A nanobody against a Clostridioides EAL domain-containing protein

The target was an EAL domain-containing protein from unclassified Clostridioides, possibly a single domain of it.

Target sequence: MKNKVYSLEMMWELKASINDNFQRFSLRFQPQVDTQSHKIIGVEALLRWTNQKGEAISPLEFIPILEENDMINDVGAWVLRMALRTCGDWIDYNPLFTVSVNISAVQILEETFIEDVIKIISEENFPQ

Starting nanobody, numbered sequentially along the chain: EVQLVESGGGLVQAGGSLRLSCVASGITSRLKAMAWYRQPPGNERDWVATIFFEDPDYADSVKGRFTVSRDNAKNTLYLQMNSLEPEDTATYYCWDNRRDIWGQGTLVTVSS

All structures and binding effects described here were computed, and none was measured in an experiment.

The first mutant changed the binder's Arg98 to Gln, in CDR3, and predicted affinity rose. The arginine had formed a salt bridge with the target's Asp89 while lying against Trp90 and Tyr93. Glutamine kept the aromatic contacts and hydrogen-bonded to Asp89 instead. Since the binder's Lys32 already paired with that aspartate, a second positive charge may have been unnecessary. This mutant became the running best.

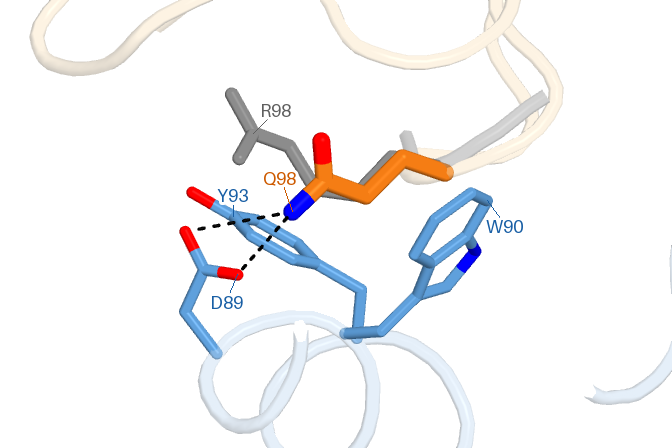
Arg98 to Gln beside the target's Asp89, Trp90 and Tyr93, with the old side chain gray, the new one orange and target residues blue. Each close-up shows one of several predicted models, with close polar atoms joined by dashes; the discussion ignores those that don't recur across predictions.

Changing the binder's Ala33 to Gly, Phe52 to Leu, Gln98 to Leu and Asp100 to Gln left predicted affinity about the same. Gly33 in CDR1 only grazed the target's Trp90, where alanine had rested. Leu52 in CDR2 kept most of phenylalanine's hydrophobic contacts but lost the target's Ile40, which the binder's Thr50 now met. Leu98 stayed against the target's Asp89 without a hydrogen bond, and Gln100 made no lasting contact. The swaps may have been individually mild or may have offset one another. None was kept.

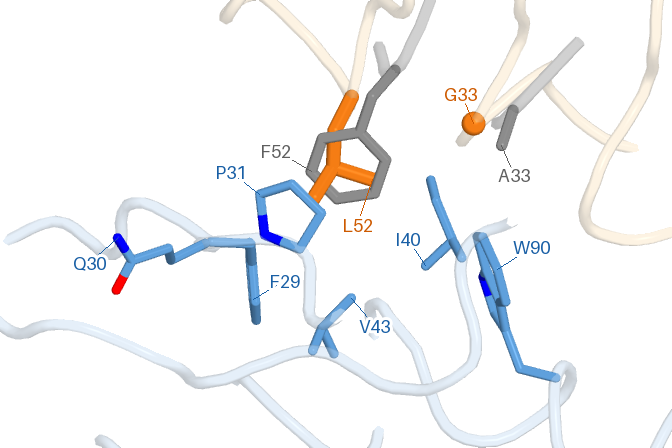
Phe52 to Leu and Ala33 to Gly near the target's Phe29, Pro31, Ile40, Val43 and Trp90.

A mutant combining Ala33 to Asn, Trp95 to Leu, Asn97 to Arg and Asp100 to Glu ranked far worse and was dropped. Its binding position could not be modelled reliably, so only the old contacts offered clues. The binder's Ala33 had touched the target's Trp90, Trp95 had lain against Lys39, and Asn97 had hydrogen-bonded to the Ile40 backbone. A long cation at binder position 97 might have been repelled by Lys39, but no single swap could be blamed.

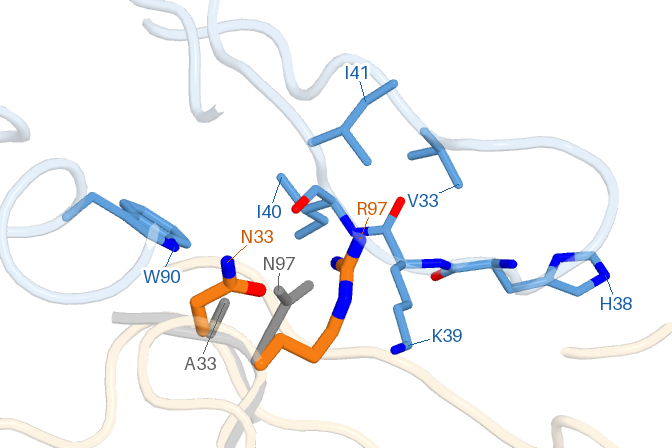
Asn97 to Arg and Ala33 to Asn, overlaid on the earlier pose near the target's His38, Lys39, Ile40 and Trp90.

Pairing Ala33 to Asn with Trp95 to Met was also predicted to destabilize the complex greatly, again with no dependable pose. Both this mutant and the previous one put a larger, polar group where the binder's alanine had met the target's Trp90, and both removed the aromatic ring beside its Lys39. Either change could have been responsible, and the running best stood.

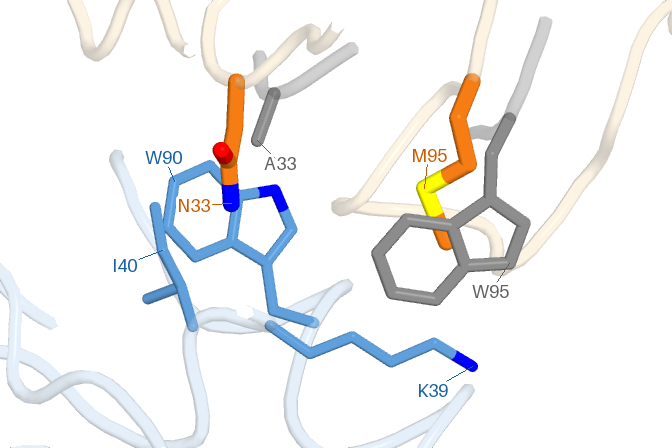
Ala33 to Asn and Trp95 to Met near the target's Lys39, Ile40 and Trp90.

Swapping Thr50 to Arg in CDR2 and Asn97 to Asp in CDR3 was expected to enhance affinity. Threonine had scarcely reached the target's His38 and Ile40, whereas the longer arginine lay against Val33 and Ile40. Asp97 preserved the hydrogen bond to the target's Ile40 backbone and added contact with Lys39, including a backbone hydrogen bond. Its negative charge plausibly suited that lysine, although no salt bridge appeared. The two swaps shared the credit and entered the running best together.

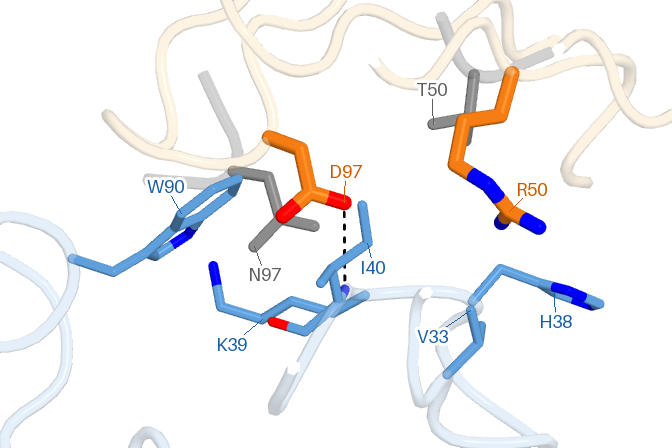
Asn97 to Asp and Thr50 to Arg beside the target's Val33, His38, Lys39 and Ile40.

The binder's Thr28 to Ser, in CDR1, had essentially no predicted effect. Neither side chain made sustained contact with the target, so losing a methyl group probably mattered little. Threonine was retained.

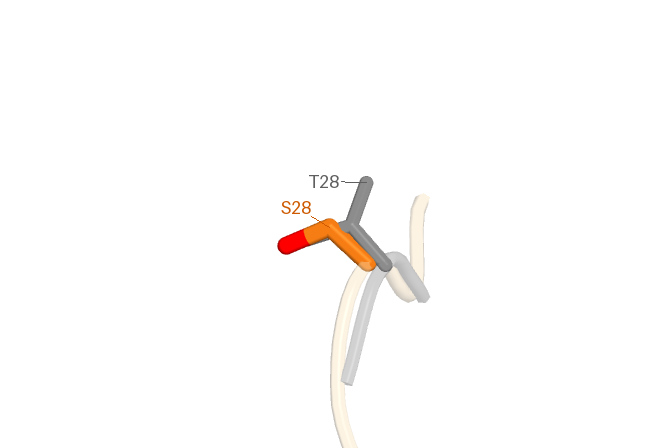
Thr28 to Ser, with no target residue near enough to be drawn.

With the binder's Ser29 to Gly, Phe52 to Leu, Trp95 to Tyr and Asp100 to Leu, the predicted effect was positive. Position 29 remained off the interface. Leu52 held the target's Phe29 and Pro31 but gave up Gln30, Ile40, Val43 and Trp90. Tyr95 kept a ring against the target's Lys39, and position 100 traded a faint contact with Lys39 for one with Tyr93. The binder's Arg50 also lost the target's Val33, and Asp97 lost its backbone hydrogen bond to Lys39. These thinner contacts did not explain the gain. All four swaps were carried forward.

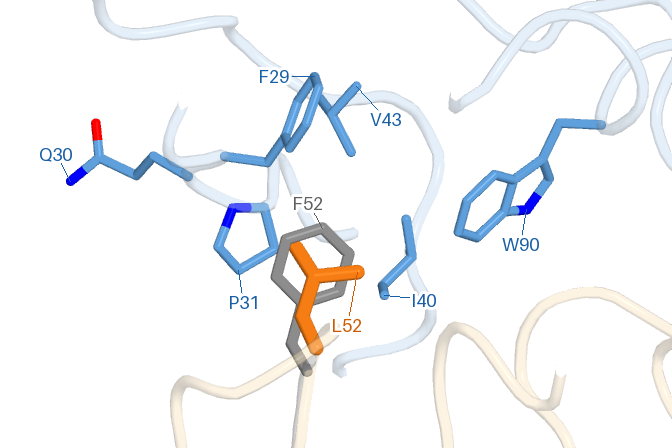
Phe52 to Leu among the target's Phe29, Gln30, Pro31, Ile40, Val43 and Trp90.

Predicted affinity fell for a mutant carrying Leu52 to Phe, Tyr95 to Trp, Asp97 to Asn and Gln98 to Pro. Phe52 regained its broad footprint, and Trp95 still met the target's Lys39. However, Asn97 lost that lysine, while Pro98 lost both the hydrogen bond to the target's Asp89 and the contact with Tyr93. Proline may also have constrained CDR3. Wider contact at binder position 52 did not make up for the other changes, and the mutant was set aside.

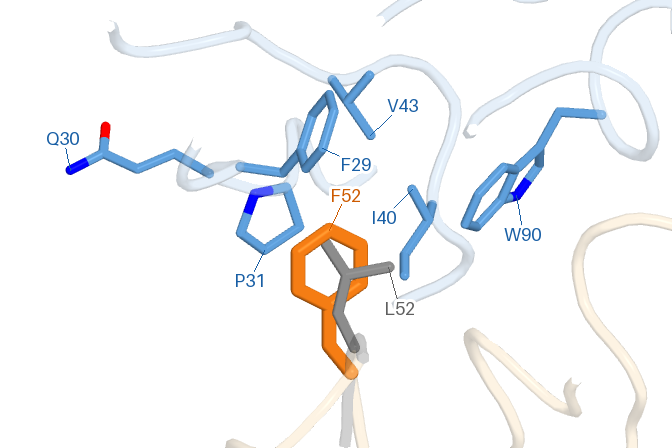
Leu52 to Phe beside the target's Phe29, Pro31, Ile40, Val43 and Trp90.

The combination of Arg50 to Thr, Asp55 to Ser, Asp97 to Asn and Leu100 to Met ranked worse. In the running best, the binder's Arg50 lay against the target's Pro31 and Ile40 and hydrogen-bonded to the His38 backbone, but threonine only brushed this region. Ser55 in CDR2 lost aspartate's salt bridge to the target's Arg28, Asn97 again lost Lys39, and Met100 stayed peripheral. These losses apparently outweighed new contacts from the binder's Leu52 to the target's Val43 and Trp90. No swap was adopted.

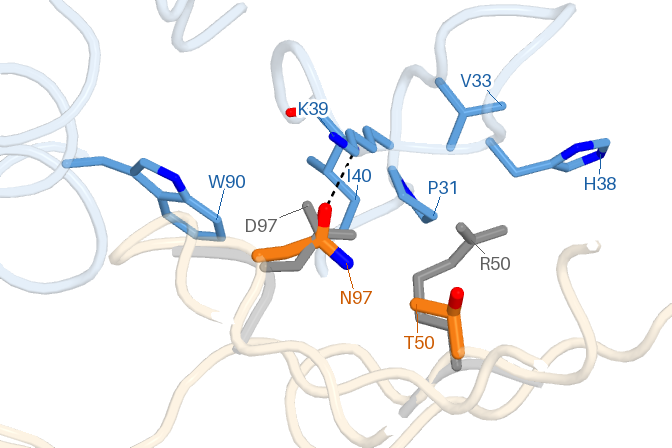
Asp97 to Asn and Arg50 to Thr near the target's Pro31, His38, Lys39 and Ile40.

Changing Phe53 to Tyr in CDR2 and Leu100 to Pro was expected to reduce affinity. Tyr53 kept phenylalanine's contacts with the target's Phe29, Thr86 and Cys87, and added hydrogen bonds to Trp90 and the Thr86 backbone. Meanwhile Pro100 drew away from the target, and the binder's Lys32 lost contact with Trp90. The new bonds may not have repaid the cost of taking a hydroxyl out of water, or proline may have disturbed CDR3. The running best was unchanged.

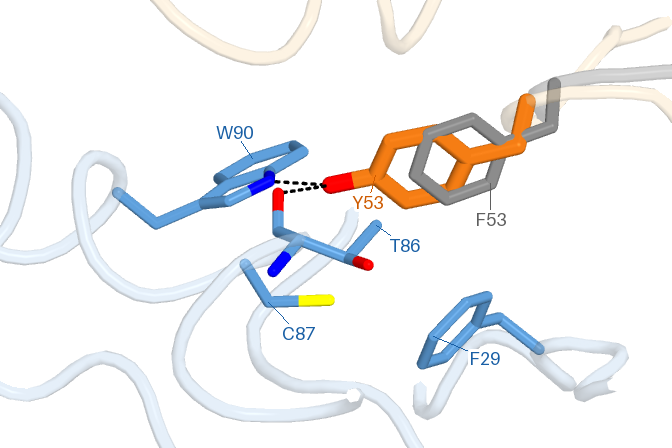
Phe53 to Tyr beside the target's Phe29, Thr86, Cys87 and Trp90.

Four reversions, Arg50 to Thr, Leu52 to Phe, Tyr95 to Trp and Gln98 to Arg, sent predicted affinity down sharply and were discarded. Phe52 spread out again and Trp95 kept the target's Lys39, but Thr50 lost Pro31 and the His38 hydrogen bond. The binder's Asp97 also lost Lys39. Arg98 recovered its salt bridge to the target's Asp89, while the binder's Lys32 lost its own, along with its Trp90 contact. This suggested that the two cations could compete for one aspartate.

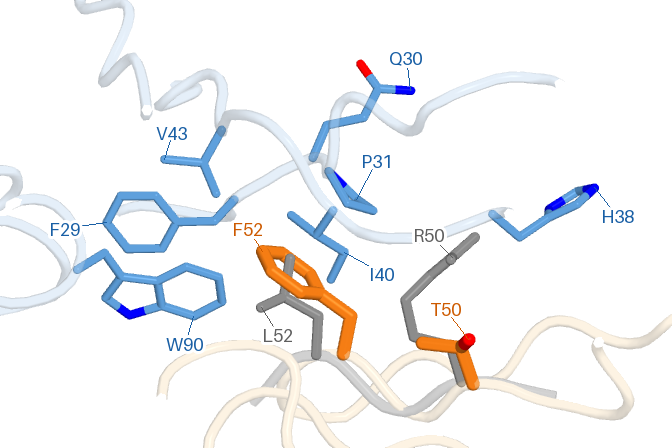
Leu52 to Phe and Arg50 to Thr near the target's Phe29, Pro31, His38, Ile40 and Trp90.

For Lys32 to His in CDR1 together with Asp55 to Tyr, the predicted effect was negative. The shorter, largely neutral histidine still touched the target's Trp90 but lost lysine's salt bridge to Asp89 and hydrogen bond to the Thr86 backbone. Tyr55 lay against the target's Arg28 without pairing with its charge. Losing both ion pairs was a likely cause, though their separate worth was unresolved. The original residues stayed.

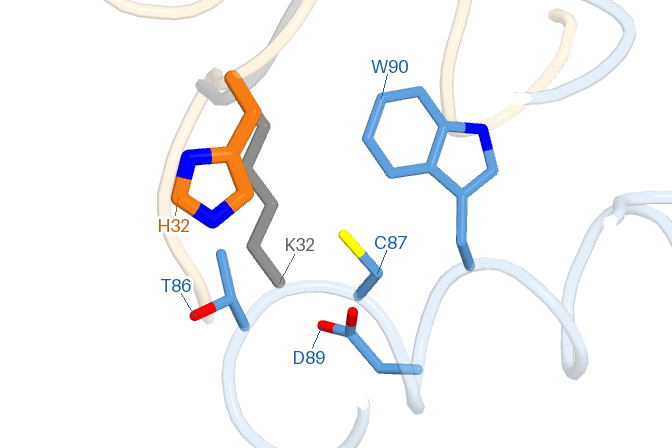
Lys32 to His beside the target's Thr86, Cys87, Asp89 and Trp90.

A mutant with Arg50 to Trp, Phe53 to Ser, Asp55 to Ser and Arg99 to His ranked far worse and could not be placed on the target with confidence. It removed the binder side chains that had engaged the target's His38 backbone, the patch around Phe29 and Cys87, Arg28 and Tyr93, respectively. So many simultaneous losses may have left too little to anchor it, and it was not kept.

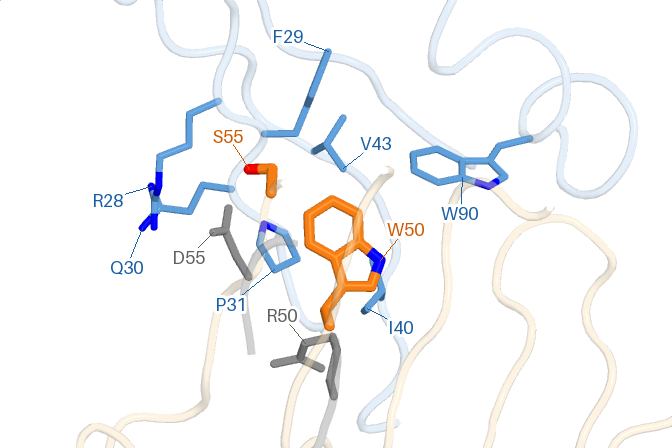
Arg50 to Trp and Asp55 to Ser near the target's Arg28, Phe29, Pro31 and Ile40.

The single swap Leu52 to Pro was predicted to destabilize the complex severely. Proline kept the target's Pro31 but lost Phe29. Its binder neighbours shifted too, with Arg50 trading the target's Ile40 for Val33 and Phe53 reaching Val43. Proline's short, backbone-locked ring probably both reduced hydrophobic cover and distorted CDR2. Leucine remained.

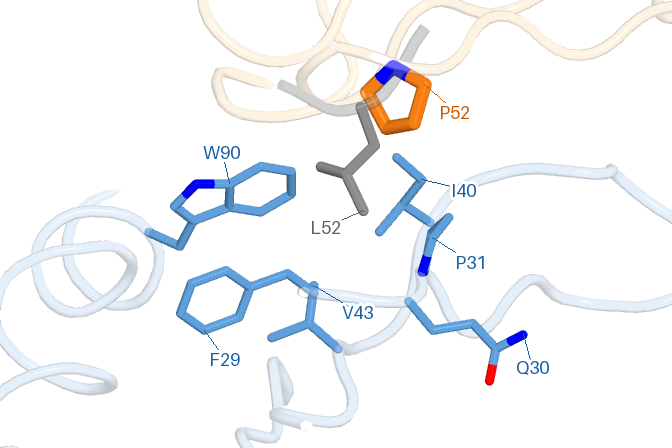
Leu52 to Pro near the target's Phe29, Pro31, Ile40 and Val43.

Predicted affinity dropped steeply with Arg50 to Phe, Leu52 to Ile, Asp97 to Glu and Arg99 to Asn. Phe50 touched the target's Pro31, Val33, His38 and Ile40 but could not supply arginine's hydrogen bond. Ile52 gained the target's Ile40 and Trp90 while losing Phe29. Glu97 lost the target's Lys39 despite keeping the charge, suggesting that length mattered there, and Asn99 still met Tyr93. The binder's Lys32 also lost its hydrogen bond to the target's Thr86. The added hydrophobic contact did not appear to compensate, and the mutant was rejected.

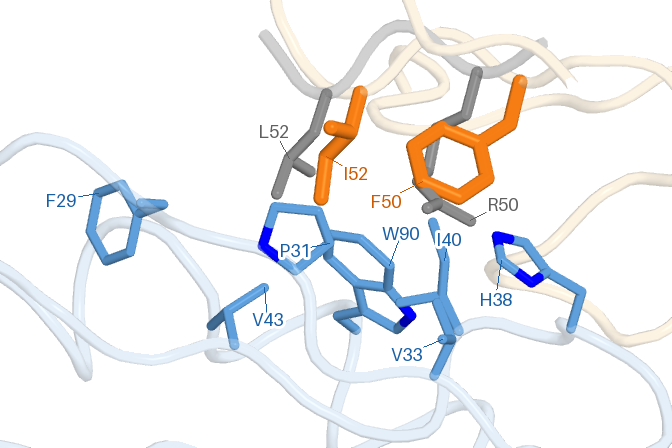
Leu52 to Ile and Arg50 to Phe among the target's Phe29, Pro31, Val33, His38 and Ile40.

Swapping Asp97 to Ile and Arg99 to Ser was expected to reduce affinity greatly, and no trustworthy pose emerged. Isoleucine's side chain could not hydrogen-bond to the target's Ile40 backbone, and serine was probably too short to cover Tyr93 as arginine had. Their effects could not be separated, and neither was carried forward.

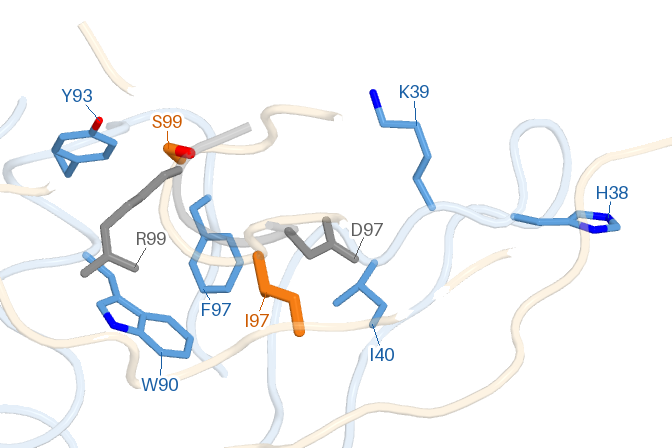
Asp97 to Ile and Arg99 to Ser near the target's Lys39, Ile40, Trp90 and Tyr93.

The overall best was therefore the seventh mutant, which carried Ser29 to Gly, Thr50 to Arg, Phe52 to Leu, Trp95 to Tyr, Asn97 to Asp, Arg98 to Gln and Asp100 to Leu. It ranked far better than the starting nanobody, and its interface was predicted with confidence.

Final sequence: EVQLVESGGGLVQAGGSLRLSCVASGITGRLKAMAWYRQPPGNERDWVARILFEDPDYADSVKGRFTVSRDNAKNTLYLQMNSLEPEDTATYYCYDDQRLIWGQGTLVTVSS

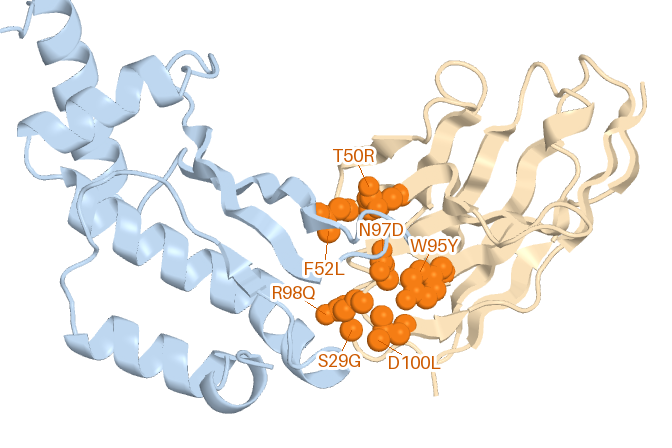
The whole final complex, with the target pale blue, the binder pale orange and side chains that differ from the start as orange spheres.

Against this target, the predictions favored hydrophobic cover flanked by well-matched polar groups. The binder's Leu52 and Phe53 covered the target's Phe29, Pro31 and Cys87, and its Asp55 paired with Arg28. Along the target's helix, the favored arrangement was Lys32 as the lone positive partner of Asp89, neutral Gln98 beside it, small Ala33 against Trp90 and Arg99 against Tyr93. The target's loop from Ser37 to Ile40 suited a long hydrogen-bond donor at binder position 50, an aromatic ring at 95 and a short acid at 97, supported by the framework's Tyr37 and Trp47.

The clearest thing to avoid was proline at binder position 52. The predictions also disfavored arginine at 98 and, with less certainty because the swaps came in groups, asparagine at 33, a non-aromatic residue at 95, a bulky one at 97, and loss of Lys32, Arg50 or Asp55. More contacts alone did not reliably raise predicted affinity.